The starting design is a 67-residue minibinder with two helices, modelled against a DUF501 domain-containing protein from Actinomycetes.

Target sequence: MRAPLTLIMFRNKVPTRIRGVSKSDVDALTRQLGRAPRGVMAVILRCACHAPAVIKTAPRLPDGQPFPTLYYLTLPRAVAVFSQLESEGFMRTMNDELDNNASLRKQYMEAHLSYISLRNDVRIVPEIANVSVGGMPYRVKCLHALVAHALVTGANPVGNMALSAVNWSLRYCDC

Starting binder: NKKKKFIIVIVEYMIKVLLEMIIELLLKIEKKKKKGKGATKKEIKELKELIKDYIKNSKKLKRVKAQ

Here is the predicted structure of the unmutated complex.
């Protein structure tokens, strides 16, 4: 599986009504991604300036490739903030804490299972039946994916910790 | 030191979450008791583990802040 930042998003092959995806959202996403968005089902969260921040994506790409990502962080300022947090060693510290904290491992497993359940509500894709994102349930490999999950659901402990570690939120636009 | 700051954020978050889980489990047990049921062996074991982890993280926070 590719990291969410490197994946090409596509609409699933089964006809699905696009909800919450206007022409202006498509244009904004094209600017944010540097390419036409594909596989976008909805804009779930927005910056205070109304720019898309988190989108919901289809579990299977139009070319048939499984796509494990359900929630994708698109807001450029947010992507930059969490890339910076990764470069500062936050993921290494979190992986050490996972090794040493049974309650965190339990909550992270629950987040992993919840993510798969939410994606299966859209479409069951057998090739990714036991796979979620971001290194769940055993490692922290991509803060952007875990933060997107936390922003939408509140149920990702690593995403929540990453949000607590930065001076950024959707409440105030600094785009 | 960025690592120290990250550890503090992580441990403070874990303390908050563990406390919330302890409270929620106690409220669940209280609701069951009003229906004439008691806490299960599994629930008591879980409560003990949560309290142990809460104490462990509280001690870790004090150690890290004292560095």
């Amino acid at each position: 599986m590719r990291a969410p930042l490197t994946l090409i998003m596509f609409r699933n092959k089964v006809p699905t009504r696009i909800r919450g995806v206007s022409k202006s959202d498509v244009d904004a996403l094209t600017r944010q991604l540097g390419r036409a968005p594909r596989g976008v089902m909805a804009v779930i969260l927005r910056c205070a300036c109304h720019a898309p921040a988190v989108i919901k994506t289809a579990p299977r790409l139009p070319d048939g490739q499984p796509f494990p990502t359900l929630y994708y962080l698109t807001l450029p300022r947010a992507v930059a903030v969490f890339s910076q947090l990764e470069s500062e060693g936050f993921m290494r510290t979190m992986n050490d804490e996972l090794d040493n904290n049974a309650s965190l491992r339990k909550q992270y497993m629950e987040a992993h299972l919840s993510y798969i359940s939410l994606r299966n509500d859209v479409r069951i894709v057998p090739e990714i039946a036991n796979v979620s994102v971001g290194g769940m349930p055993y490692r922290v490999k991509c803060l952007h994916a875990l933060v997107a999950h936390a922003l939408v659901t509140g149920a990702n402990p690593v995403g929540n910790m990453a949000l607590s570690a930065v001076n950024w939120s959707l409440r105030y636009c600094d785009c | 030191n960025k690592k120290k700051k990250f550890i503090i954020v992580i441990v403070e978050y874990m303390i908050k979450v563990l406390l919330e889980m302890i409270i929620e489990l106690l409220l669940k047990i209280e609701k069951k008791k009003k229906k004439g049921k008691g806490a299960t062996k599994k629930e008591i074991k879980e409560l003990k583990e949560l309290i142990k982890d809460y104490i462990k993280n509280s001690k870790k926070l004090k150690r890290v802040k004292a560095q």

The binder's first helix lays F6, V9, I10, Y13 and M14 across a largely helical target surface that includes F90, M94 and M161. Binder K2 and, on the second helix, K60 form salt bridges with target E88 and E97, respectively.

All structures and effects here come from structure prediction, with no binding measured. Each variant mutates the current lead, initially the starting design.

## Variant 1

Q: Binder F6 rests against target L85, E88, G89, F90 and T93. What does F6→Y do?

A: It is predicted to be harmless but no gain, and is not kept. Tyrosine trades target G89 and T93 for A165 and a hydrogen bond to E88, apparently an even exchange.

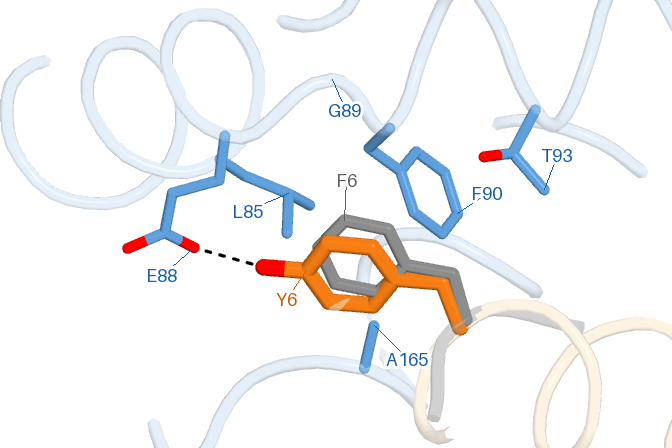
F6→Y beside target L85, E88, G89, F90, T93 and A165, with the old side chain gray, the new orange and the target blue. Dashes in these pictures mark polar contacts in a single prediction; the description keeps to bonds found in a majority of the models.

## Variant 2

Q: Binder V9 meets target S164 and A165, D53 grazes S103, K60 pairs with E97, and M21 has no steady partner. How do V9→Q, M21→L, D53→Q and K60→H fare?

A: The set is predicted to be harmful. The binder cannot be placed reliably; polarity at position 9 or a lost salt bridge could be responsible.

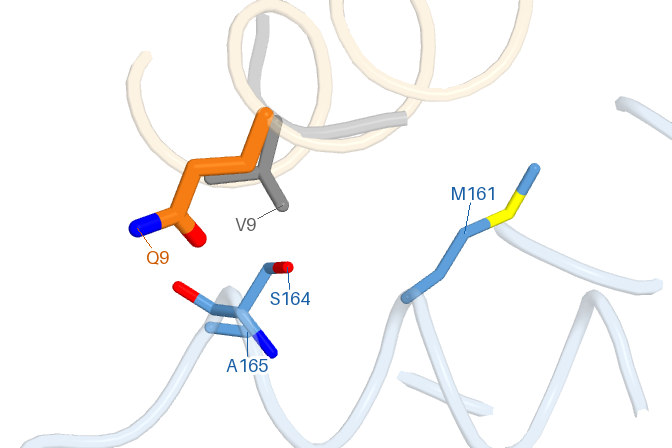
V9→Q overlaid on the lead's pose, near target M161, S164 and A165.

## Variant 3

Q: On the second helix, binder N57 brushes target E97 and N101. Does N57→A matter?

A: It is predicted to be neutral, so the current lead stands. Alanine makes no lasting contact, suggesting those light touches contribute little.

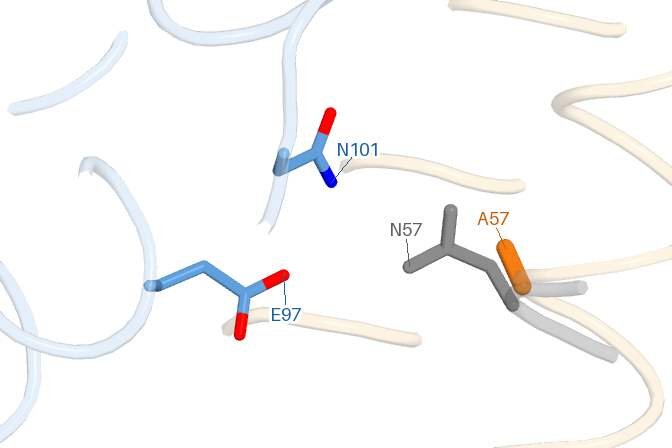
N57→A beside target E97 and N101.

## Variant 4

Q: F6→N replaces the ring lying against target L85 and F90 with a small amide. What follows?

A: The predicted effect is very harmful, and no dependable pose emerges. Asparagine is probably too small and polar to cover this patch.

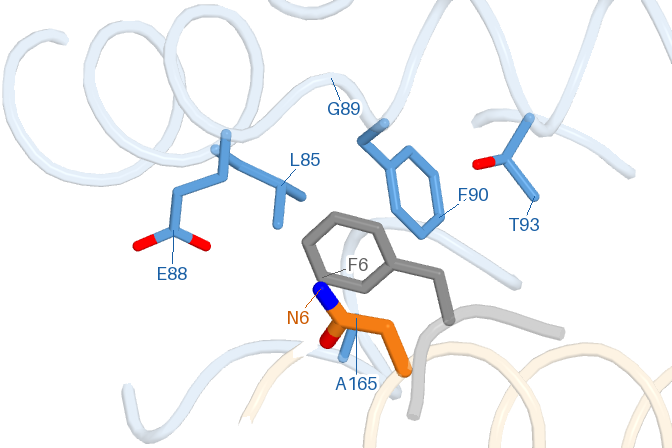
F6→N with target L85, E88, G89, F90, T93 and A165.

## Variant 5

Q: Binder F6 covers the patch around target F90, V17 skims target Q107, and I15 and K42 lack steady contacts. What about F6→D, I15→V, V17→T and K42→E?

A: Together they are predicted to be very harmful, leaving the placement uncertain. A charge replacing the ring is the likeliest cause, though no mutation is isolated.

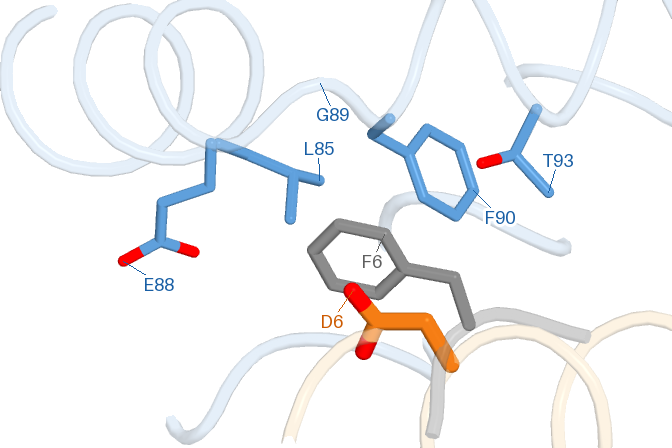
F6→D on the lead's pose, with target L85, E88, G89, F90 and T93.

## Variant 6

Q: Binder I10 nestles among target F90, T93, M94, E97 and M161. How does I10→R fare?

A: Arginine is predicted to be very harmful, with no trustworthy pose. Despite the nearby acid, this mostly nonpolar site probably cannot bury a long, charged side chain.

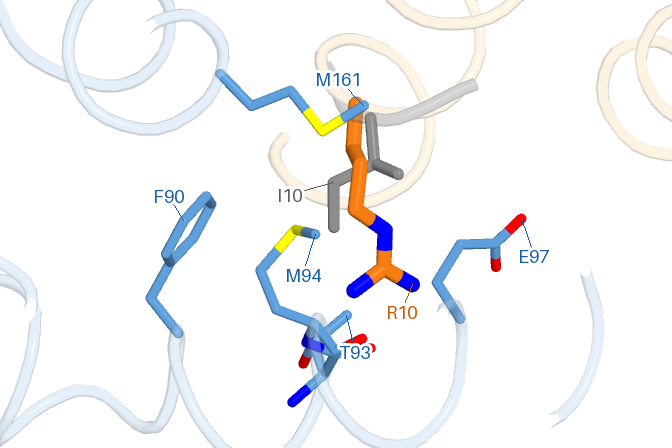
I10→R on the lead's pose, among target F90, T93, M94, E97 and M161.

## Variant 7

Q: Binder K2 pairs with target E88, I7 grazes T93, I10 meets M94, and Y13 hydrogen-bonds to N160. What comes of K2→E, I7→Y, I10→R and Y13→V?

A: This combination is predicted to be very harmful, and the binder finds no clear position. I10→R alone does similar damage, so the others cannot be judged.

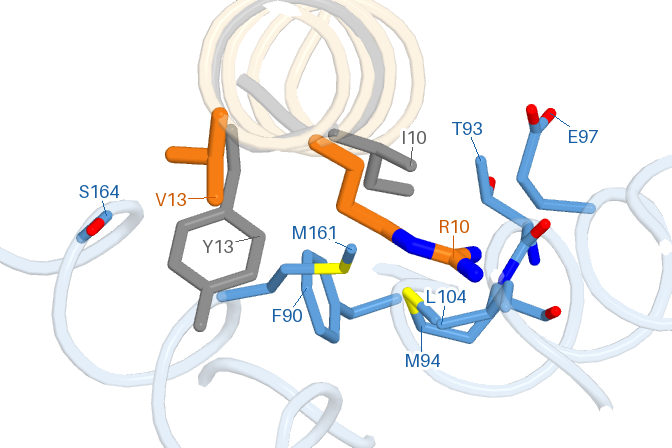
I10→R and Y13→V on the lead's pose, with target F90, T93, M94, E97, L104, M161 and S164.

## Variant 8

Q: Binder F6 touches target E88 as well as L85 and F90. What does F6→K do?

A: Lysine is predicted to be very harmful, giving no reliable placement. Any attraction to target E88 seems unable to replace a broad aromatic face.

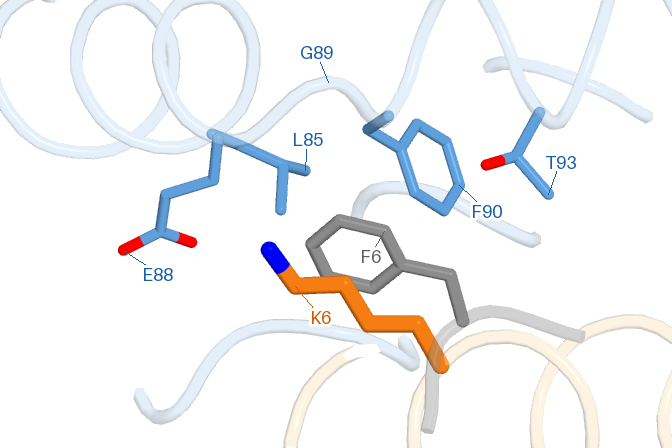
F6→K on the lead's pose, beside target L85, E88, G89, F90 and T93.

## Variant 9

Q: Binder K60 forms a salt bridge with target E97. Does K60→R change anything?

A: It is predicted to be helpful and enters the current lead. The bridge persists, while binder I10 loses target F90. Arginine's broader charged group may engage the carboxylate better, though the contacts alone do not explain the gain.

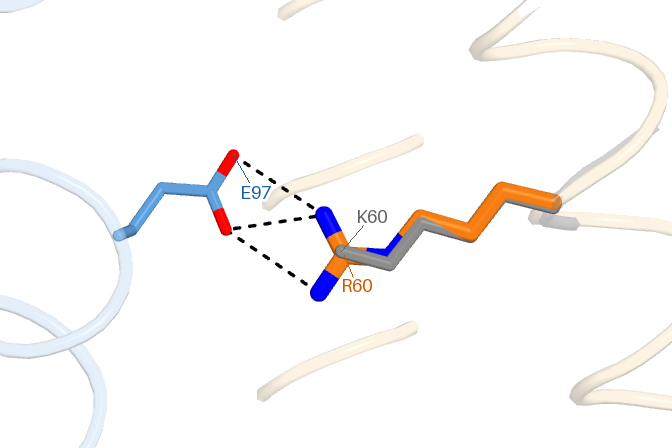
K60→R beside target E97, with the old binder overlaid on the new pose.

## Variant 10

Q: F6→W enlarges the ring resting on target L85, E88, G89, F90 and T93. What happens?

A: The swap is predicted to be harmless, without benefit, and is not adopted. Tryptophan keeps the same partners, suggesting that aromatic character matters more than ring size.

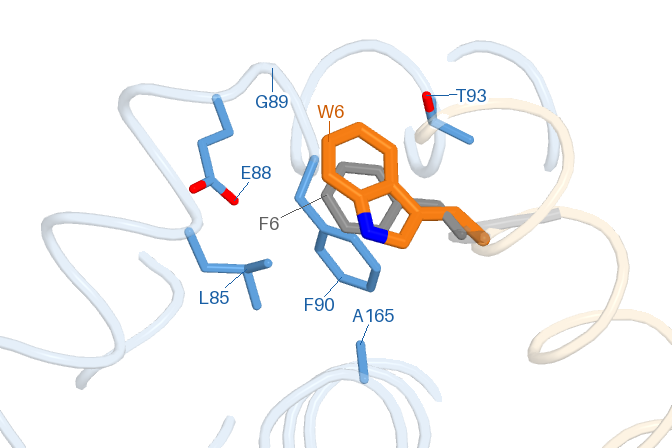
F6→W with target L85, E88, G89, F90, T93 and A165.

## Variant 11

Q: Binder V17 only just reaches target Q107. What does V17→T do by itself?

A: Predicted to be helpful, it joins the current lead. Threonine is close to valine in size but hydrogen-bonds to target Q107, the likely benefit. Binder M14 exchanges target M161 for S103, and binder V9 loses target S164.

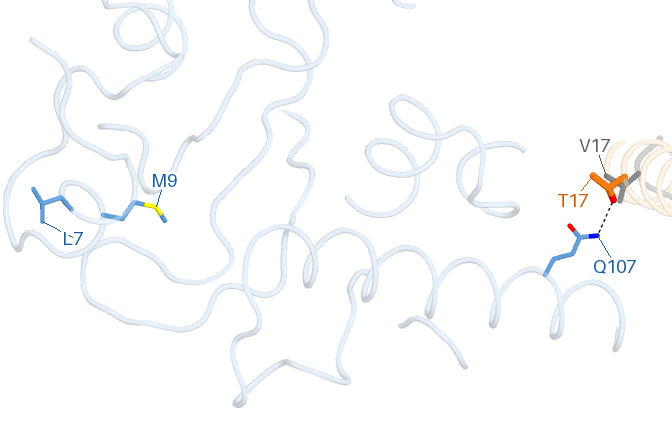
V17→T near target L7, M9 and Q107.

## Variant 12

Q: Binder K2 bridges to target E88, K3 brushes T93, and I10 meets M94, E97 and M161. How do K2→A, K3→M and I10→F fare?

A: They are predicted to be harmful. Phenylalanine additionally reaches target N101 and L104, but alanine forfeits the salt bridge and methionine has no steady partner. The lost charge pair or crowding at position 10 may be responsible.

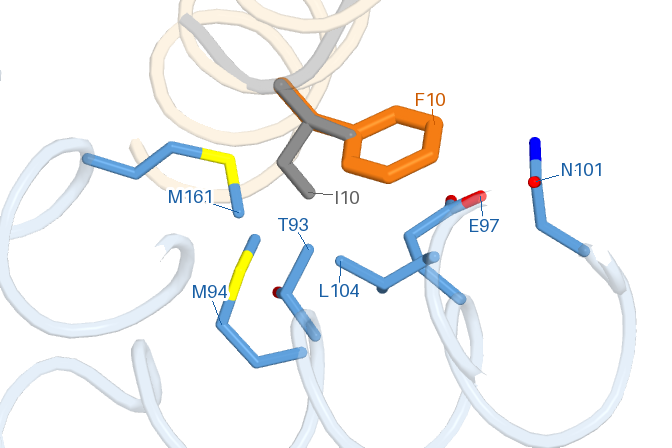
I10→F among target T93, M94, E97, N101, L104 and M161.

## Variant 13

Q: Binder K5 hydrogen-bonds to the backbone of target A165, F6 covers the F90 patch, and V9 touches M161 and A165. What about K5→R, F6→W and V9→I?

A: The trio is predicted to be helpful and is carried forward. Arginine keeps the hydrogen bond and leans on target A165, tryptophan retains the ring's partners, and isoleucine adds target S164. Since F6→W alone makes little difference, fuller packing at positions 5 and 9 is a plausible reason.

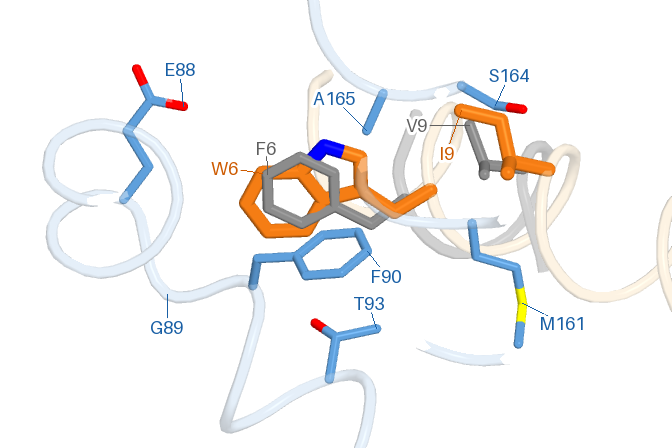
F6→W and V9→I with target E88, G89, F90, T93, M161, S164 and A165.

## Variant 14

Q: Binder K2 pairs with target E88, R5 holds A165, and Y13 lies on P157, N160 and M161. What follows K2→Q, R5→N and Y13→F?

A: The predicted result is harmful. Glutamine reduces the salt bridge to a hydrogen bond, asparagine releases target A165, and phenylalanine keeps the packing but loses the hydrogen bond to target N160. These losses apparently outweigh gains elsewhere, including a bridge from binder E46 to target K106.

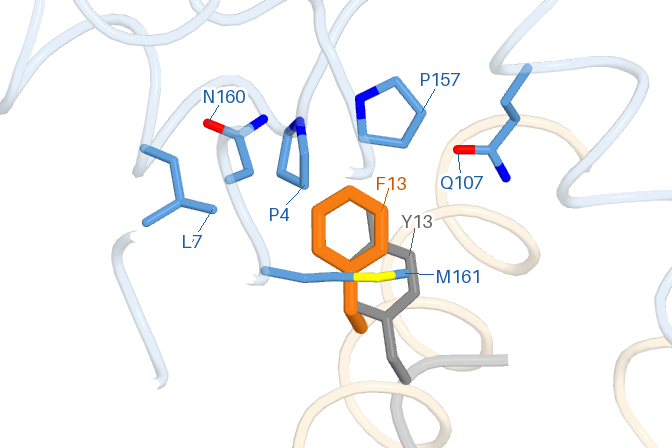
Y13→F near target P4, L7, Q107, P157, N160 and M161.

## Variant 15

Q: Binder R5 holds target A165, I7 skims T93 and E97, I10 meets M94 and M161, and D53 hydrogen-bonds to S103. What do R5→Y, I7→E, I10→Q and D53→N do?

A: They are predicted to be very harmful, with no convincing pose. Polar glutamine in the nonpolar site at position 10 is one suspect, though the others may contribute.

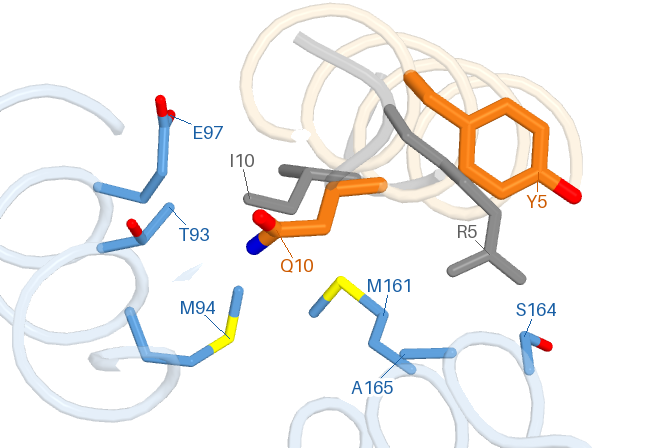
I10→Q and R5→Y on the lead's pose, with target T93, M94, E97, M161, S164 and A165.

## Variant 16

Q: Binder K2 bridges to target E88, K3 grazes T93, and Y13 covers P157, N160 and M161. How do K2→Y, K3→G and Y13→D fare?

A: This set is predicted to be very harmful. The binder relocates: Y2 meets target P66, E127 and I128, while D13 meets target L33, R35 and Y72. Replacing a packed ring with a charge may disfavor the original site, and glycine may loosen the helix.

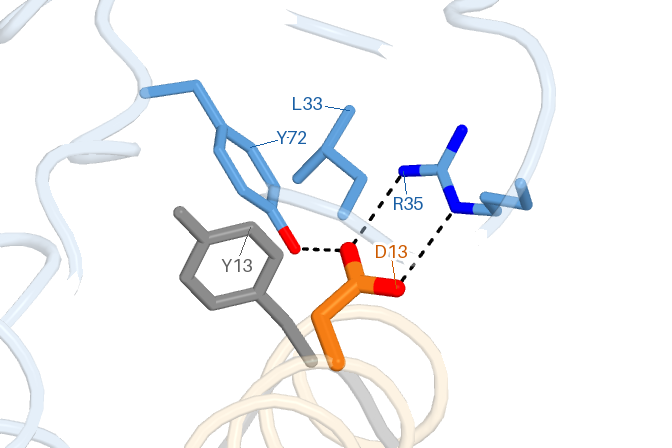
Y13→D near target L33, R35 and Y72, with the old binder overlaid on the new pose.

## Variant 17

Q: Binder D53 hydrogen-bonds to target S103, while binder V11, K28 and K62 lack steady partners. What comes of V11→L, K28→E, D53→G and K62→E?

A: Jointly they are predicted to be helpful, and all enter the current lead. Binder E28 forms a salt bridge with target R2, and L11 brushes target E97 and N101. Glycine gives up the hydrogen bond, and binder E62 stays unpaired. Elsewhere, binder M14 and T17 gain packing while R5 loses some. The new bridge may secure the first helix's far end, but its effect is not isolated.

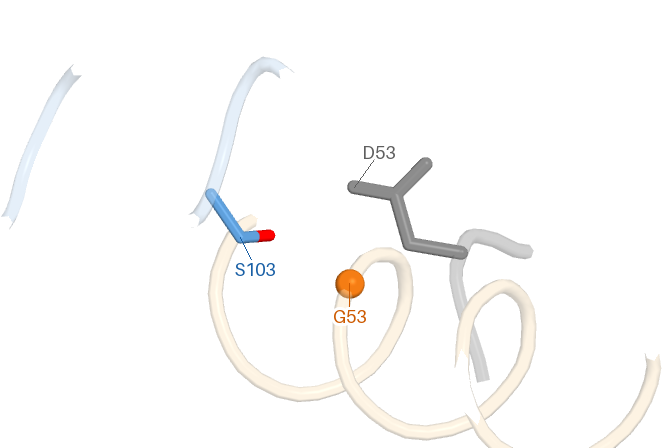
D53→G beside target S103.

## Variant 18

Q: Binder I7 skims target T93, I10 meets M94, E97 and M161, and Y13 covers P157, N160 and M161. What about I7→S, I10→F and Y13→S?

A: The mutations are predicted to be very harmful. Binder S7 grazes target E97, F10 trades M94 for N101 and L104, and S13 retains only M161. The hydrogen bond from binder T17 to target Q107 also disappears. Losing tyrosine while adding bulk nearby probably spoils the helix's fit.

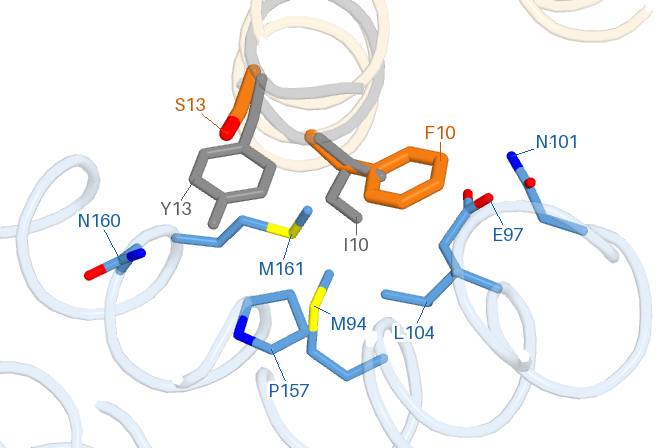
I10→F and Y13→S with target M94, E97, N101, L104, P157, N160 and M161.

## What this target wants

The best design is variant 17, predicted to be far better than the start. It carries K5→R, F6→W, V9→I, V11→L, V17→T, K28→E, D53→G, K60→R and K62→E.

Final binder: NKKKRWIIIILEYMIKTLLEMIIELLLEIEKKKKKGKGATKKEIKELKELIKGYIKNSKRLERVKAQ

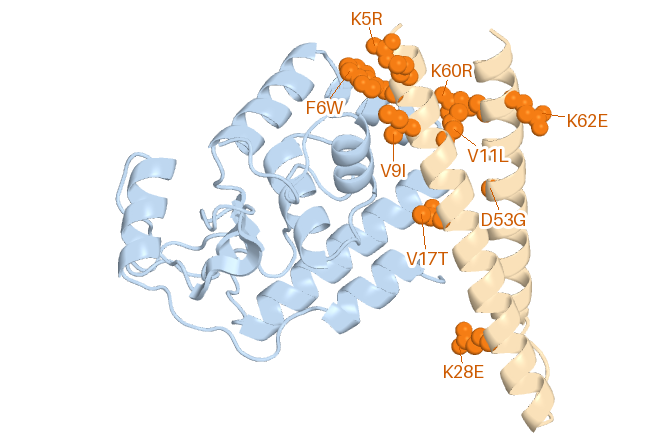
The final complex, with the target pale blue, the binder pale orange and side chains that differ from the start as orange spheres.

The predictions favor a nonpolar stripe along the binder's first helix. Position 6 takes an aromatic ring against target L85 and F90, with F, Y and W about equal. Isoleucine suits position 10 beside target M94 and M161. On evidence from combined mutations, isoleucine also suits position 9, and tyrosine at 13 supplies both packing and a hydrogen bond to target N160.

Around this stripe, they favor matched polar partners. Binder T17 with target Q107 and binder R60 with target E97 each help individually. Binder K2 with target E88 and binder E28 with target R2 are supported only by combinations.

The predictions argue against small polar or charged side chains at position 6 and arginine at 10. Less certainly, they also disfavor glutamine or phenylalanine at 10 and replacing binder K2 or Y13.